# Editing a minibinder against a rhodanese-like protein

The target is a rhodanese-like domain-containing protein from Actinomycetes.

Target sequence: MTFVGLEAWLDDARSGLLRQTPEQAAAAVGDGAVLVDIRPAWQRRTEGEIPGSVVVETNHIAWRLHPDSDARLTIARPGQPWIVVCSEGYTSSLVAAWLVALGLDATDLVGGFHAWQAAGLPTTRSTTEVERRVGSDEPVGRVTAAAH

Starting binder sequence: ESISERIQRELRFMFEDMEEGLDEEGRPEFRELVRRLSEEFPEDPAAFFRQIFAAAQRYRAEHGLFRPPRSQ

In silico complex, binder last:
């Protein structure tokens, strides 16, 4: 538990982000950005998933997204734009700010998955295991192979 | 529900998920680390957040839970 102004911390984290509304995020995906869903499995099962997003555990996210990582996703190339998604758009701002501090092109989704769903944008039932793209049937654990 | 309470709830969910992503030996260590830092936090939530993430990443690298990152 913290006693410091959490809203001020969140505002500071957001000051370096070009946060995307659901409609902006959908357009950005069409231009090559990737949504990264950091929600735990129980939230994804309850709420649904976004087609085309990649599910990444928060404790792996730097190693999966950083282009210099031996454990990176194959799509984690220099300059890849990332949009982090949580349920309501709070922790995603903190995670995105951390990724920016590591030198990544990262931001987050305003209002999280809930806002995406409320905007009527596409969602699907959760069947996706971690470190896979929603709508992909690739085996779990093959995200670290760098096929150039 | 206040904005601060929503932030705290999402943080709790995130840390619980990070804990669950560790093995049987790492989970109690992570839980205790989160508890200790949240009680003794010097009013610097950014540093607290970085310490939690660094600890989780270090634990997984040291225990072979995924390929280690390249040398920095």
């Amino acid at each position: 538990m913290t006693f410091v102004g959490l809203e001020a911390w969140l505002d500071d984290a957001r000051s370096g982000l070009l946060r995307q509304t659901p409609e902006q995020a959908a357009a950005a995906v069409g231009d090559g950005a990737v949504l990264v869903d950091i929600r735990p499995a129980w939230q994804r099962r309850t709420e649904g998933e976004i087609p085309g997003s990649v599910v990444v555990e928060t404790n792996h996210i730097a190693w999966r997204l950083h282009p210099d990582s031996d454990a990176r996703l194959t799509i984690a190339r220099p300059g890849q734009p990332w949009i982090v998604v949580c349920s309501e758009g709070y922790t995603s701002s903190l995670v995105a700010a951390w990724l920016v501090a590591l030198g990544l092109d990262a931001t987050d989704l305003v209002g999280g998955f809930h806002a995406w769903q409320a905007a009527g944008l596409p969602t699907t039932r959760s069947t996706t295991e971690v470190e896979r793209r929603v709508g992909s049937d690739e085996p779990v654990g093959r995200v670290t192979a760098a096929a150039h | 529900e206040s904005i601060s309470e929503r932030i705290q709830r999402e943080l709790r969910f995130m840390f619980e998920d990070m804990e669950e992503g560790l093995d049987e030996e790492g989970r109690p260590e992570f839980r205790e680390l989160v508890r200790r830092l949240s009680e003794e936090f010097p009013e610097d939530p950014a540093a607290f957040f970085r310490q939690i993430f660094a600890a989780a990443q270090r634990y997984r690298a040291e225990h072979g839970l995924f390929r280690p990152p390249r040398s920095q």

Every structure and binding change described here is a computer prediction rather than a measurement.

1. Relative to the starting design, is the candidate with E10L and P69K predicted to be a tighter or a looser binder? Far looser, and it has no reliable bound pose. In the first helix of the starting binder, E10 hydrogen-bonds to the backbone of target E88, Y90 and T91, which a leucine side chain cannot do. The binder's P69 lies in a loop and only grazes target D70. Losing the glutamate is the likelier cause, but the edits are not tested separately. The starting design remains the incumbent, the best design so far.

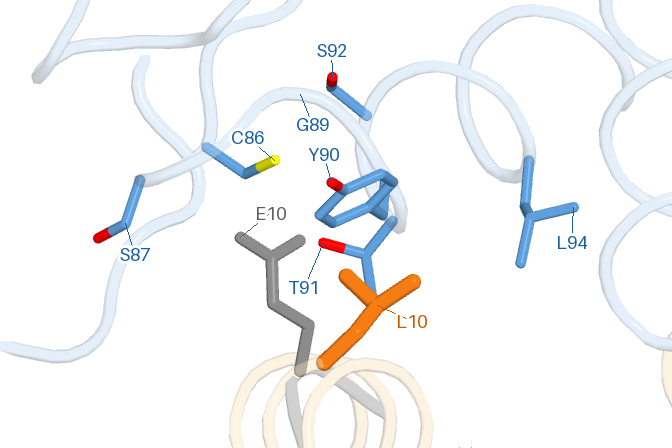
E10L near target G89, Y90 and T91, with the candidate laid onto the earlier pose and the old side chain in gray, the new one in orange and target residues in blue. Throughout, dashed lines are the polar contacts of just the one model drawn; a bond that most other predictions lack is treated as absent in the text.

2. Does the Q57M candidate show enhanced predicted affinity over the incumbent? No, it is comparable. Q57, in the binder's third helix, rests against target W63 and W98, and methionine touches the same rings. The side chains are similar in length and flexibility, which may be all this pose asks of them. The edit is not kept.

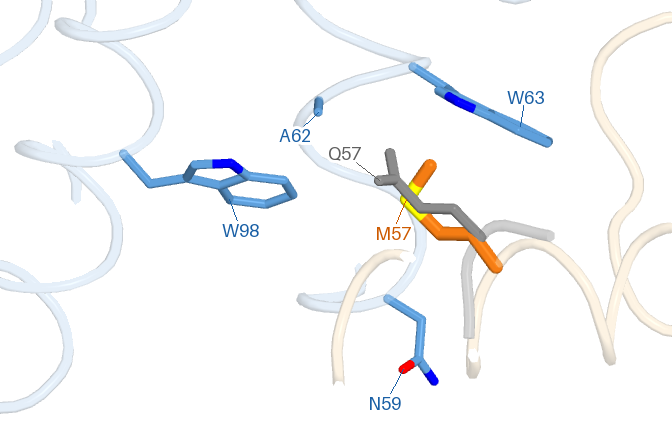
Q57M with target N59, A62, W63 and W98.

3. After P69L, is the binder expected to hold the target more or less avidly? Apparently neither; binding looks unchanged. The loop proline has only a glancing contact with target D70, and leucine finds no lasting partner. This position seems to contribute little, which adds to the suspicion on E10L in the first candidate without settling it. The incumbent stays.

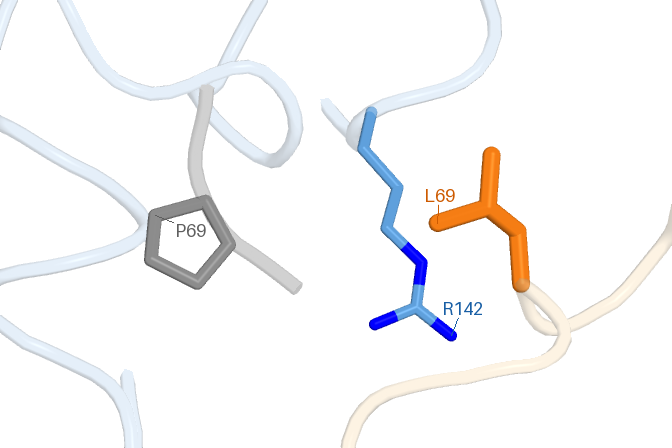
P69L near target R142, with the old binder laid onto the new pose.

4. With S4D and G21N, is the candidate modelled as a tighter or a looser binder than the incumbent? Far tighter. Both edits lie in the binder's first helix. S4 only brushes target L6 and E7, whereas D4 hydrogen-bonds to the backbone of that E7, despite the like charges. G21 hardly reaches target E57 and N59, while N21 has a side chain to lay against E57.

Elsewhere, binder L11, F53 and A56 gain contacts with target L6, L94 and N59 respectively, although binder E10 loses its hydrogen bonds to target Y90 and T91. The helix may be better anchored at both ends, but neither edit can take the credit alone. Both are carried forward in the new incumbent.

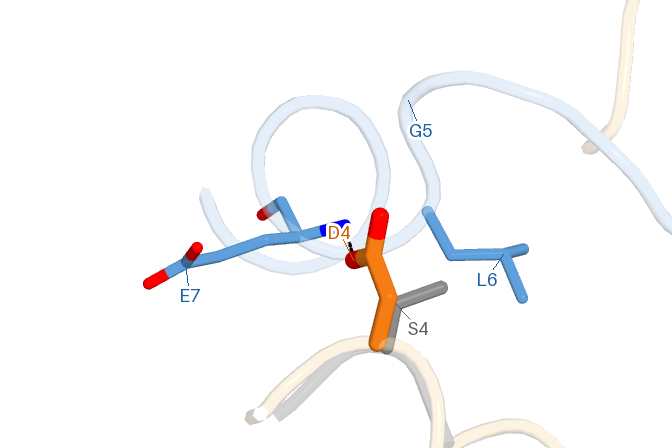
S4D with target G5, L6 and E7.

5. Does F15V enhance computed affinity over the incumbent? Yes, it does. F15, in the binder's first helix, has no consistent contact with the target, while the smaller valine meets target M1. A compact hydrophobic group may leave room for the tip of the target chain to settle against the helix. Binder E10 loses its packing against target E88, but the balance is favorable and V15 joins the incumbent.

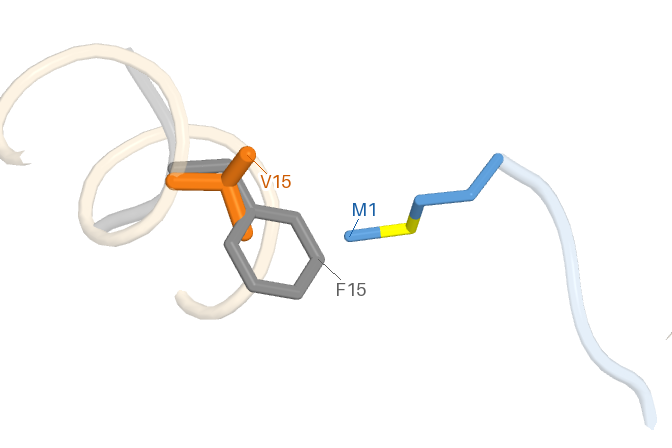
F15V with target M1.

6. After R9V, does the binder engage the target more or less avidly in the prediction? Far less avidly, it seems. R9, in the binder's first helix, forms a salt bridge with target E88, and the short, uncharged valine keeps no stable contact. Binder E10 gains contacts with target E88 and Y90, but binder Q57 loses hydrogen bonds to the backbone of target I61 and A62. The arginine probably matters both for its salt bridge and for offsetting the negative charge where binder E10 approaches target E88. R9 is retained.

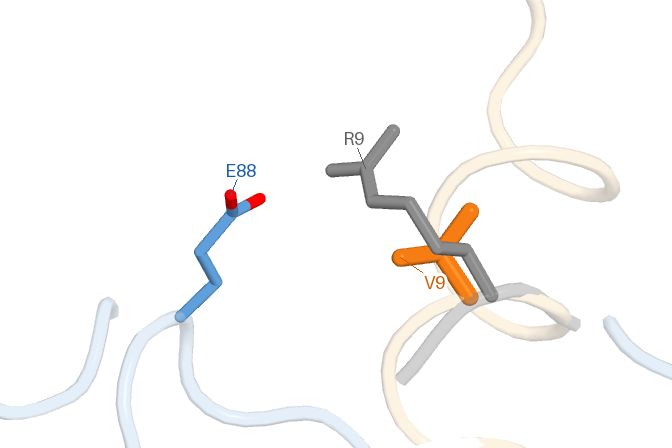
R9V with target E88.

7. Relative to the incumbent, is the Q57R candidate predicted to bind more tightly or more loosely? Far more loosely. In the present incumbent, binder Q57 hydrogen-bonds to the backbone of target T58, N59, I61 and A62, and lies against target H60, A62, W63 and W98. Arginine keeps only the contact with W63.

Glutamine's amide can both donate and accept hydrogen bonds, whereas arginine is longer and charged, and its side chain only donates. The neutral Q57M result comes from a design without this network, so arginine's size and charge may matter as much as the lost bonds. Q57 stays.

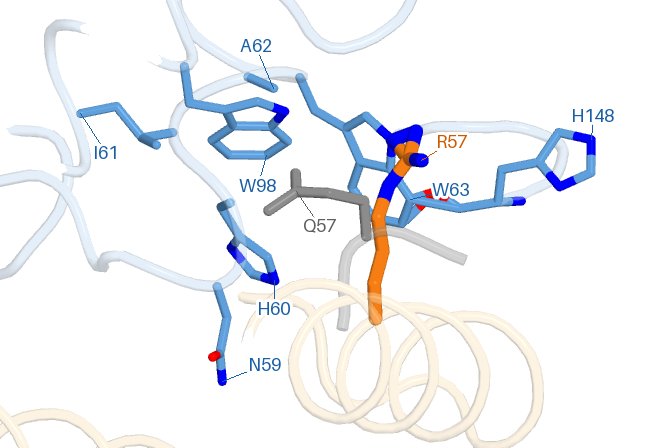
Q57R with target N59, H60, I61, A62, W63 and W98.

8. Does the F48N candidate show enhanced predicted affinity over the incumbent? No, it is greatly diminished, and the binder cannot be placed on the target with confidence. F48, in the binder's third helix, lies against target M1 and F3. A small polar amide is a poor substitute for an aromatic ring beside these hydrophobic residues, and it could also unsettle the binder's own fold. The edit is dropped.

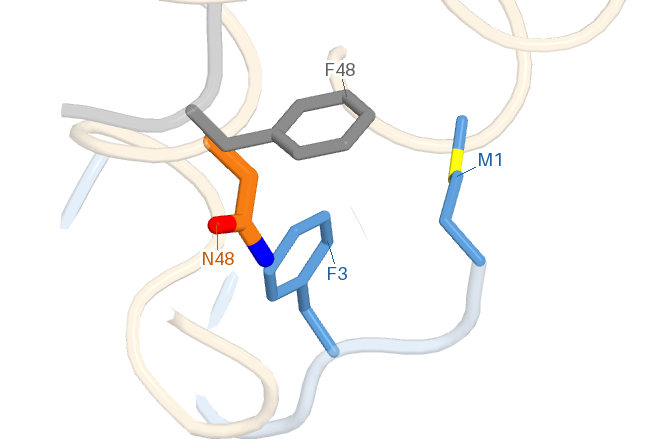
F48N near target M1 and F3, with the candidate laid onto the earlier pose.

9. After F53N, is the modelled binding more or less avid? Much less avid, it seems. From the binder's third helix, F53 contacts target T58, L94, V95 and W98, a largely hydrophobic patch. Asparagine still touches W98 and hydrogen-bonds to the backbone of target N59, but it loses the other partners and the pose shifts. Binder L11 and M14 also lose contact with target L6 and T91 respectively. New hydrogen bonds apparently cannot make up for the missing ring, and F53 remains.

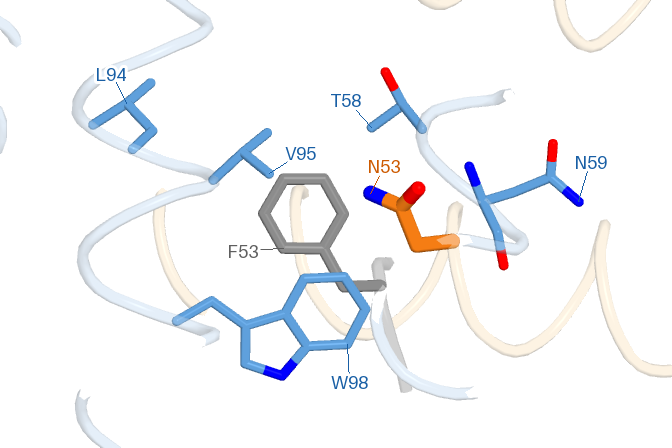
F53N with target T58, N59, L94, V95 and W98.

10. Compared with the incumbent, is the N21L candidate expected to be a tighter or a looser binder? Far looser. Both side chains touch target E57, so the local contacts do not explain the drop. A polar amide may simply be a better neighbor for that carboxylate. At the other end of the binder's first helix, I3 loses contact with target Y90, D4 its hydrogen bond to target E7, and R6 a salt bridge with target E88. Binder E10 gains hydrogen bonds, but the incumbent keeps N21.

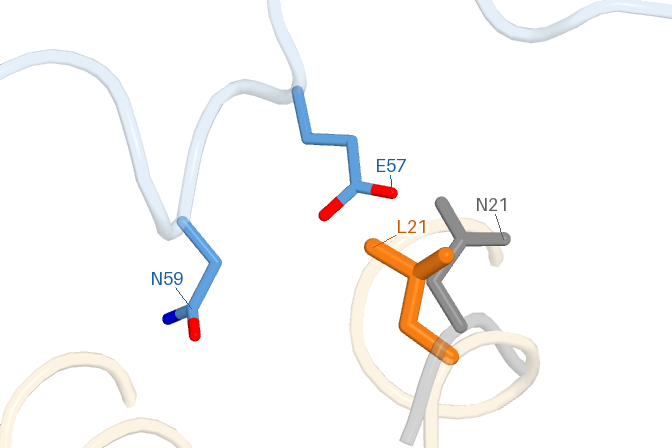
N21L with target E57 and N59.

11. Does P68K enhance predicted affinity over the incumbent? No, the two are comparable. Position 68 lies in the loop near the binder's C-terminus, and neither proline nor lysine holds a contact with the target. The added charge appears to have nothing to pair with, and the edit is not kept.

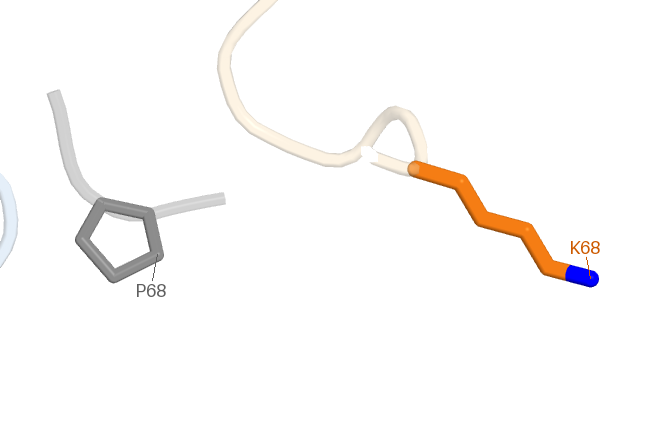
P68K, with the old binder laid onto the new pose and no target residue close enough to be drawn.

12. After R60S, is the binder predicted to hold the target more or less avidly? More avidly, it seems. R60, in the binder's third helix, makes a salt bridge with target E57, a hydrogen bond to target H60, and packing contacts with target N59 and H60. Serine trades these for a hydrogen bond to the backbone of target N59.

At a distance, binder L11 and S38 gain contacts with target F3, and L11 also meets target M1 while leaving target L6. The short side chain may let the binder seat itself better overall, so even a salt bridge can be worth giving up. S60 is carried forward.

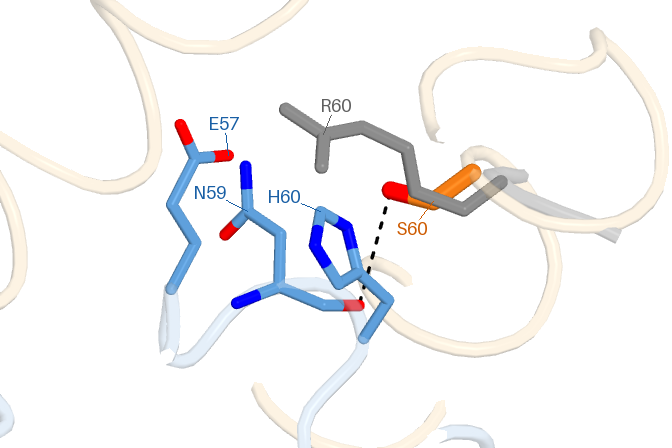
R60S with target E57, N59 and H60.

13. Relative to the incumbent, is the candidate with M14F and A61S computed to be a tighter or a looser binder? Looser. M14, in the binder's first helix, touches target T91, and phenylalanine adds target T58 and V95. At position 61 in the third helix, alanine and serine both meet target W63.

Meanwhile binder L11 loses target M1 and F3, and binder M18 loses its packing against target N59. The rigid ring may displace the helix, or the hydroxyl may suit the tryptophan less well than a methyl group does. The effects cannot be separated, and neither edit is kept.

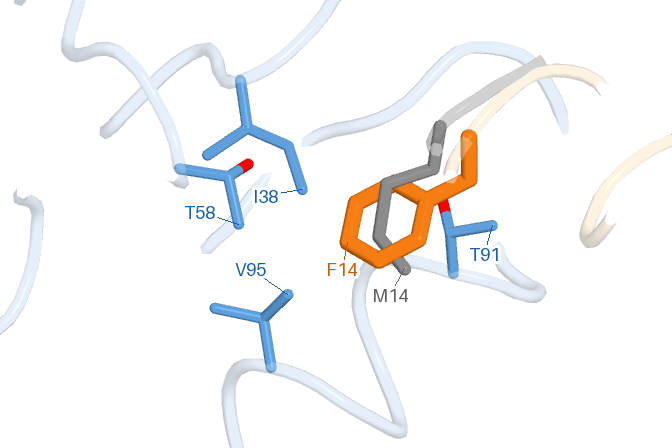
M14F with target I38, T58, T91 and V95.

14. Does the E43F candidate show enhanced modelled affinity over the incumbent? No, it is diminished. E43, in the loop before the binder's third helix, rests against target V4, while phenylalanine contacts target F3 instead. Although some contacts appear elsewhere, binder S38 loses target M1 and F3, and binder L11 loses target M1. The new ring may draw the start of the target chain away from its existing partners. E43 stays.

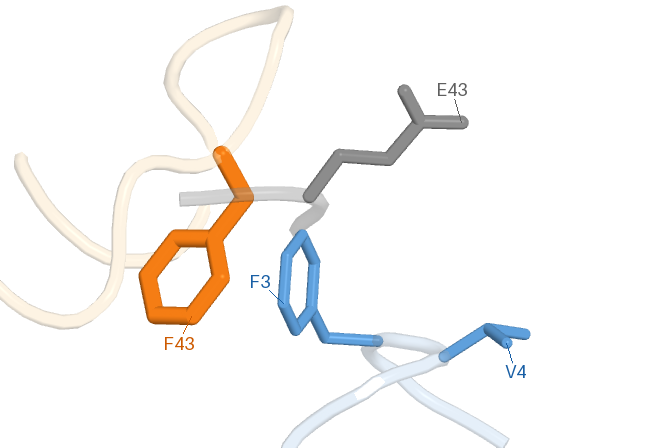
E43F with target F3 and V4.

15. After P42F, is predicted binding more or less avid? Less avid, it seems. This binder loop residue forms a backbone-to-backbone hydrogen bond with target V4 as either proline or phenylalanine, so the local contact offers no explanation. Farther off, binder E10 and F49 lose packing against target Y90 and W98 respectively, and binder S60 loses its bond to target N59. Proline's rigidity may help keep the helices in register. The incumbent is unchanged.

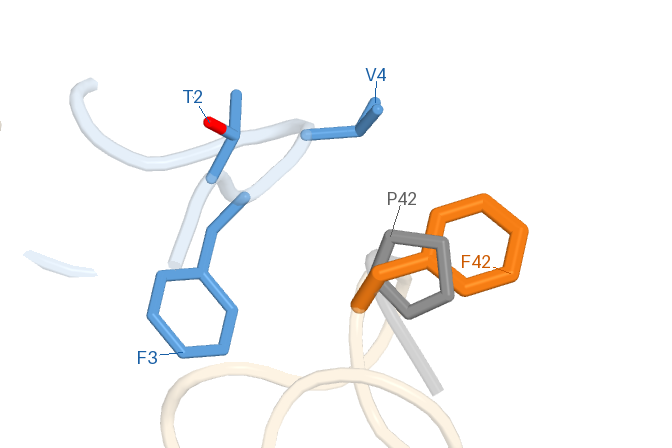
P42F with target T2, F3 and V4.

16. Relative to the incumbent, is the D4E candidate predicted to be a tighter or a looser binder? Neither; the two are about level. Glutamate keeps the hydrogen bond to the backbone of target E7 and adds packing and a backbone hydrogen bond with target L6. It also stays close to the negative charge of that E7. Either acid seems able to serve here, and the extra contacts bring no evident gain. D4 is retained.

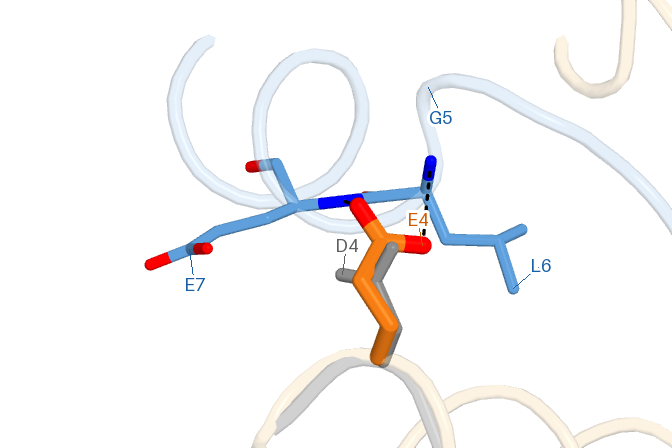
D4E with target G5, L6 and E7.

17. Does the candidate with D17F and E43W show enhanced predicted affinity over the incumbent? No, it is sharply diminished, and no dependable pose emerges. In the incumbent, D17 of the first helix touches target P40, and the loop residue E43 touches target V4. Both edits replace an acid with a bulky aromatic group, which may crowd the interface. The setback with E43F makes tryptophan a suspect, but the blame cannot be assigned to either edit alone. Both are dropped.

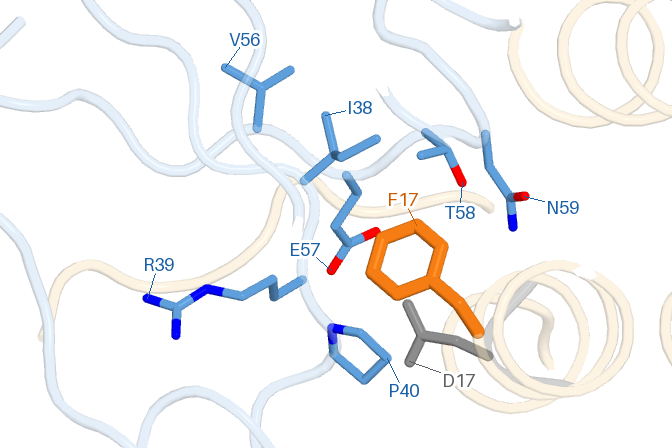
D17F near target R39, P40, E57 and T58, with the candidate laid onto the earlier pose.

The best design overall is candidate 12, which carries S4D, F15V, G21N and R60S. It is predicted to bind far better than the starting design, and its interface is modelled with confidence.

Final binder sequence: ESIDERIQRELRFMVEDMEENLDEEGRPEFRELVRRLSEEFPEDPAAFFRQIFAAAQRYSAEHGLFRPPRSQ

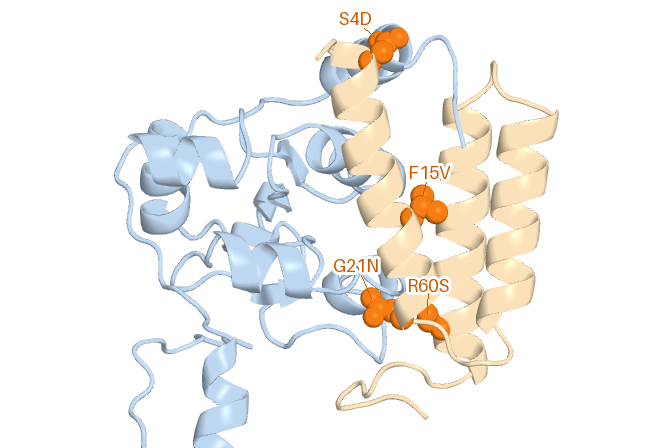
The whole final complex, with the target in pale blue, the binder in pale orange and the side chains that differ from the start as orange spheres.

The predictions favor a binder that covers this target's hydrophobic patches with nonpolar side chains. Binder F53 lies against target T58, I61, V95 and W98, with the neighboring F49 against target W9, L94, V95 and W98. Binder F48, L11 and the compact V15 gather around target M1 and F3. Large hydrophobic residues appear necessary at binder positions 48 and 53, where asparagine is very costly.

Around these patches, the predictions favor well-placed polar groups: binder R9 paired with target E88, binder Q57 bonded to the target backbone from T58 to A62, and a small serine at binder position 60 beside target N59. They also support asparagine at binder position 21 against target E57, either acid at binder position 4 by the backbone of target E7, and, less certainly, binder E10 by the backbone of target E88, Y90 and T91.

On this evidence, avoid valine at binder position 9, leucine at 21, arginine at 57 and aromatic residues in the loop at 42 and 43. Aromatic residues at binder positions 14 and 17 are doubtful, though tested only alongside other edits, and the single edits at 68 and 69 make little predicted difference.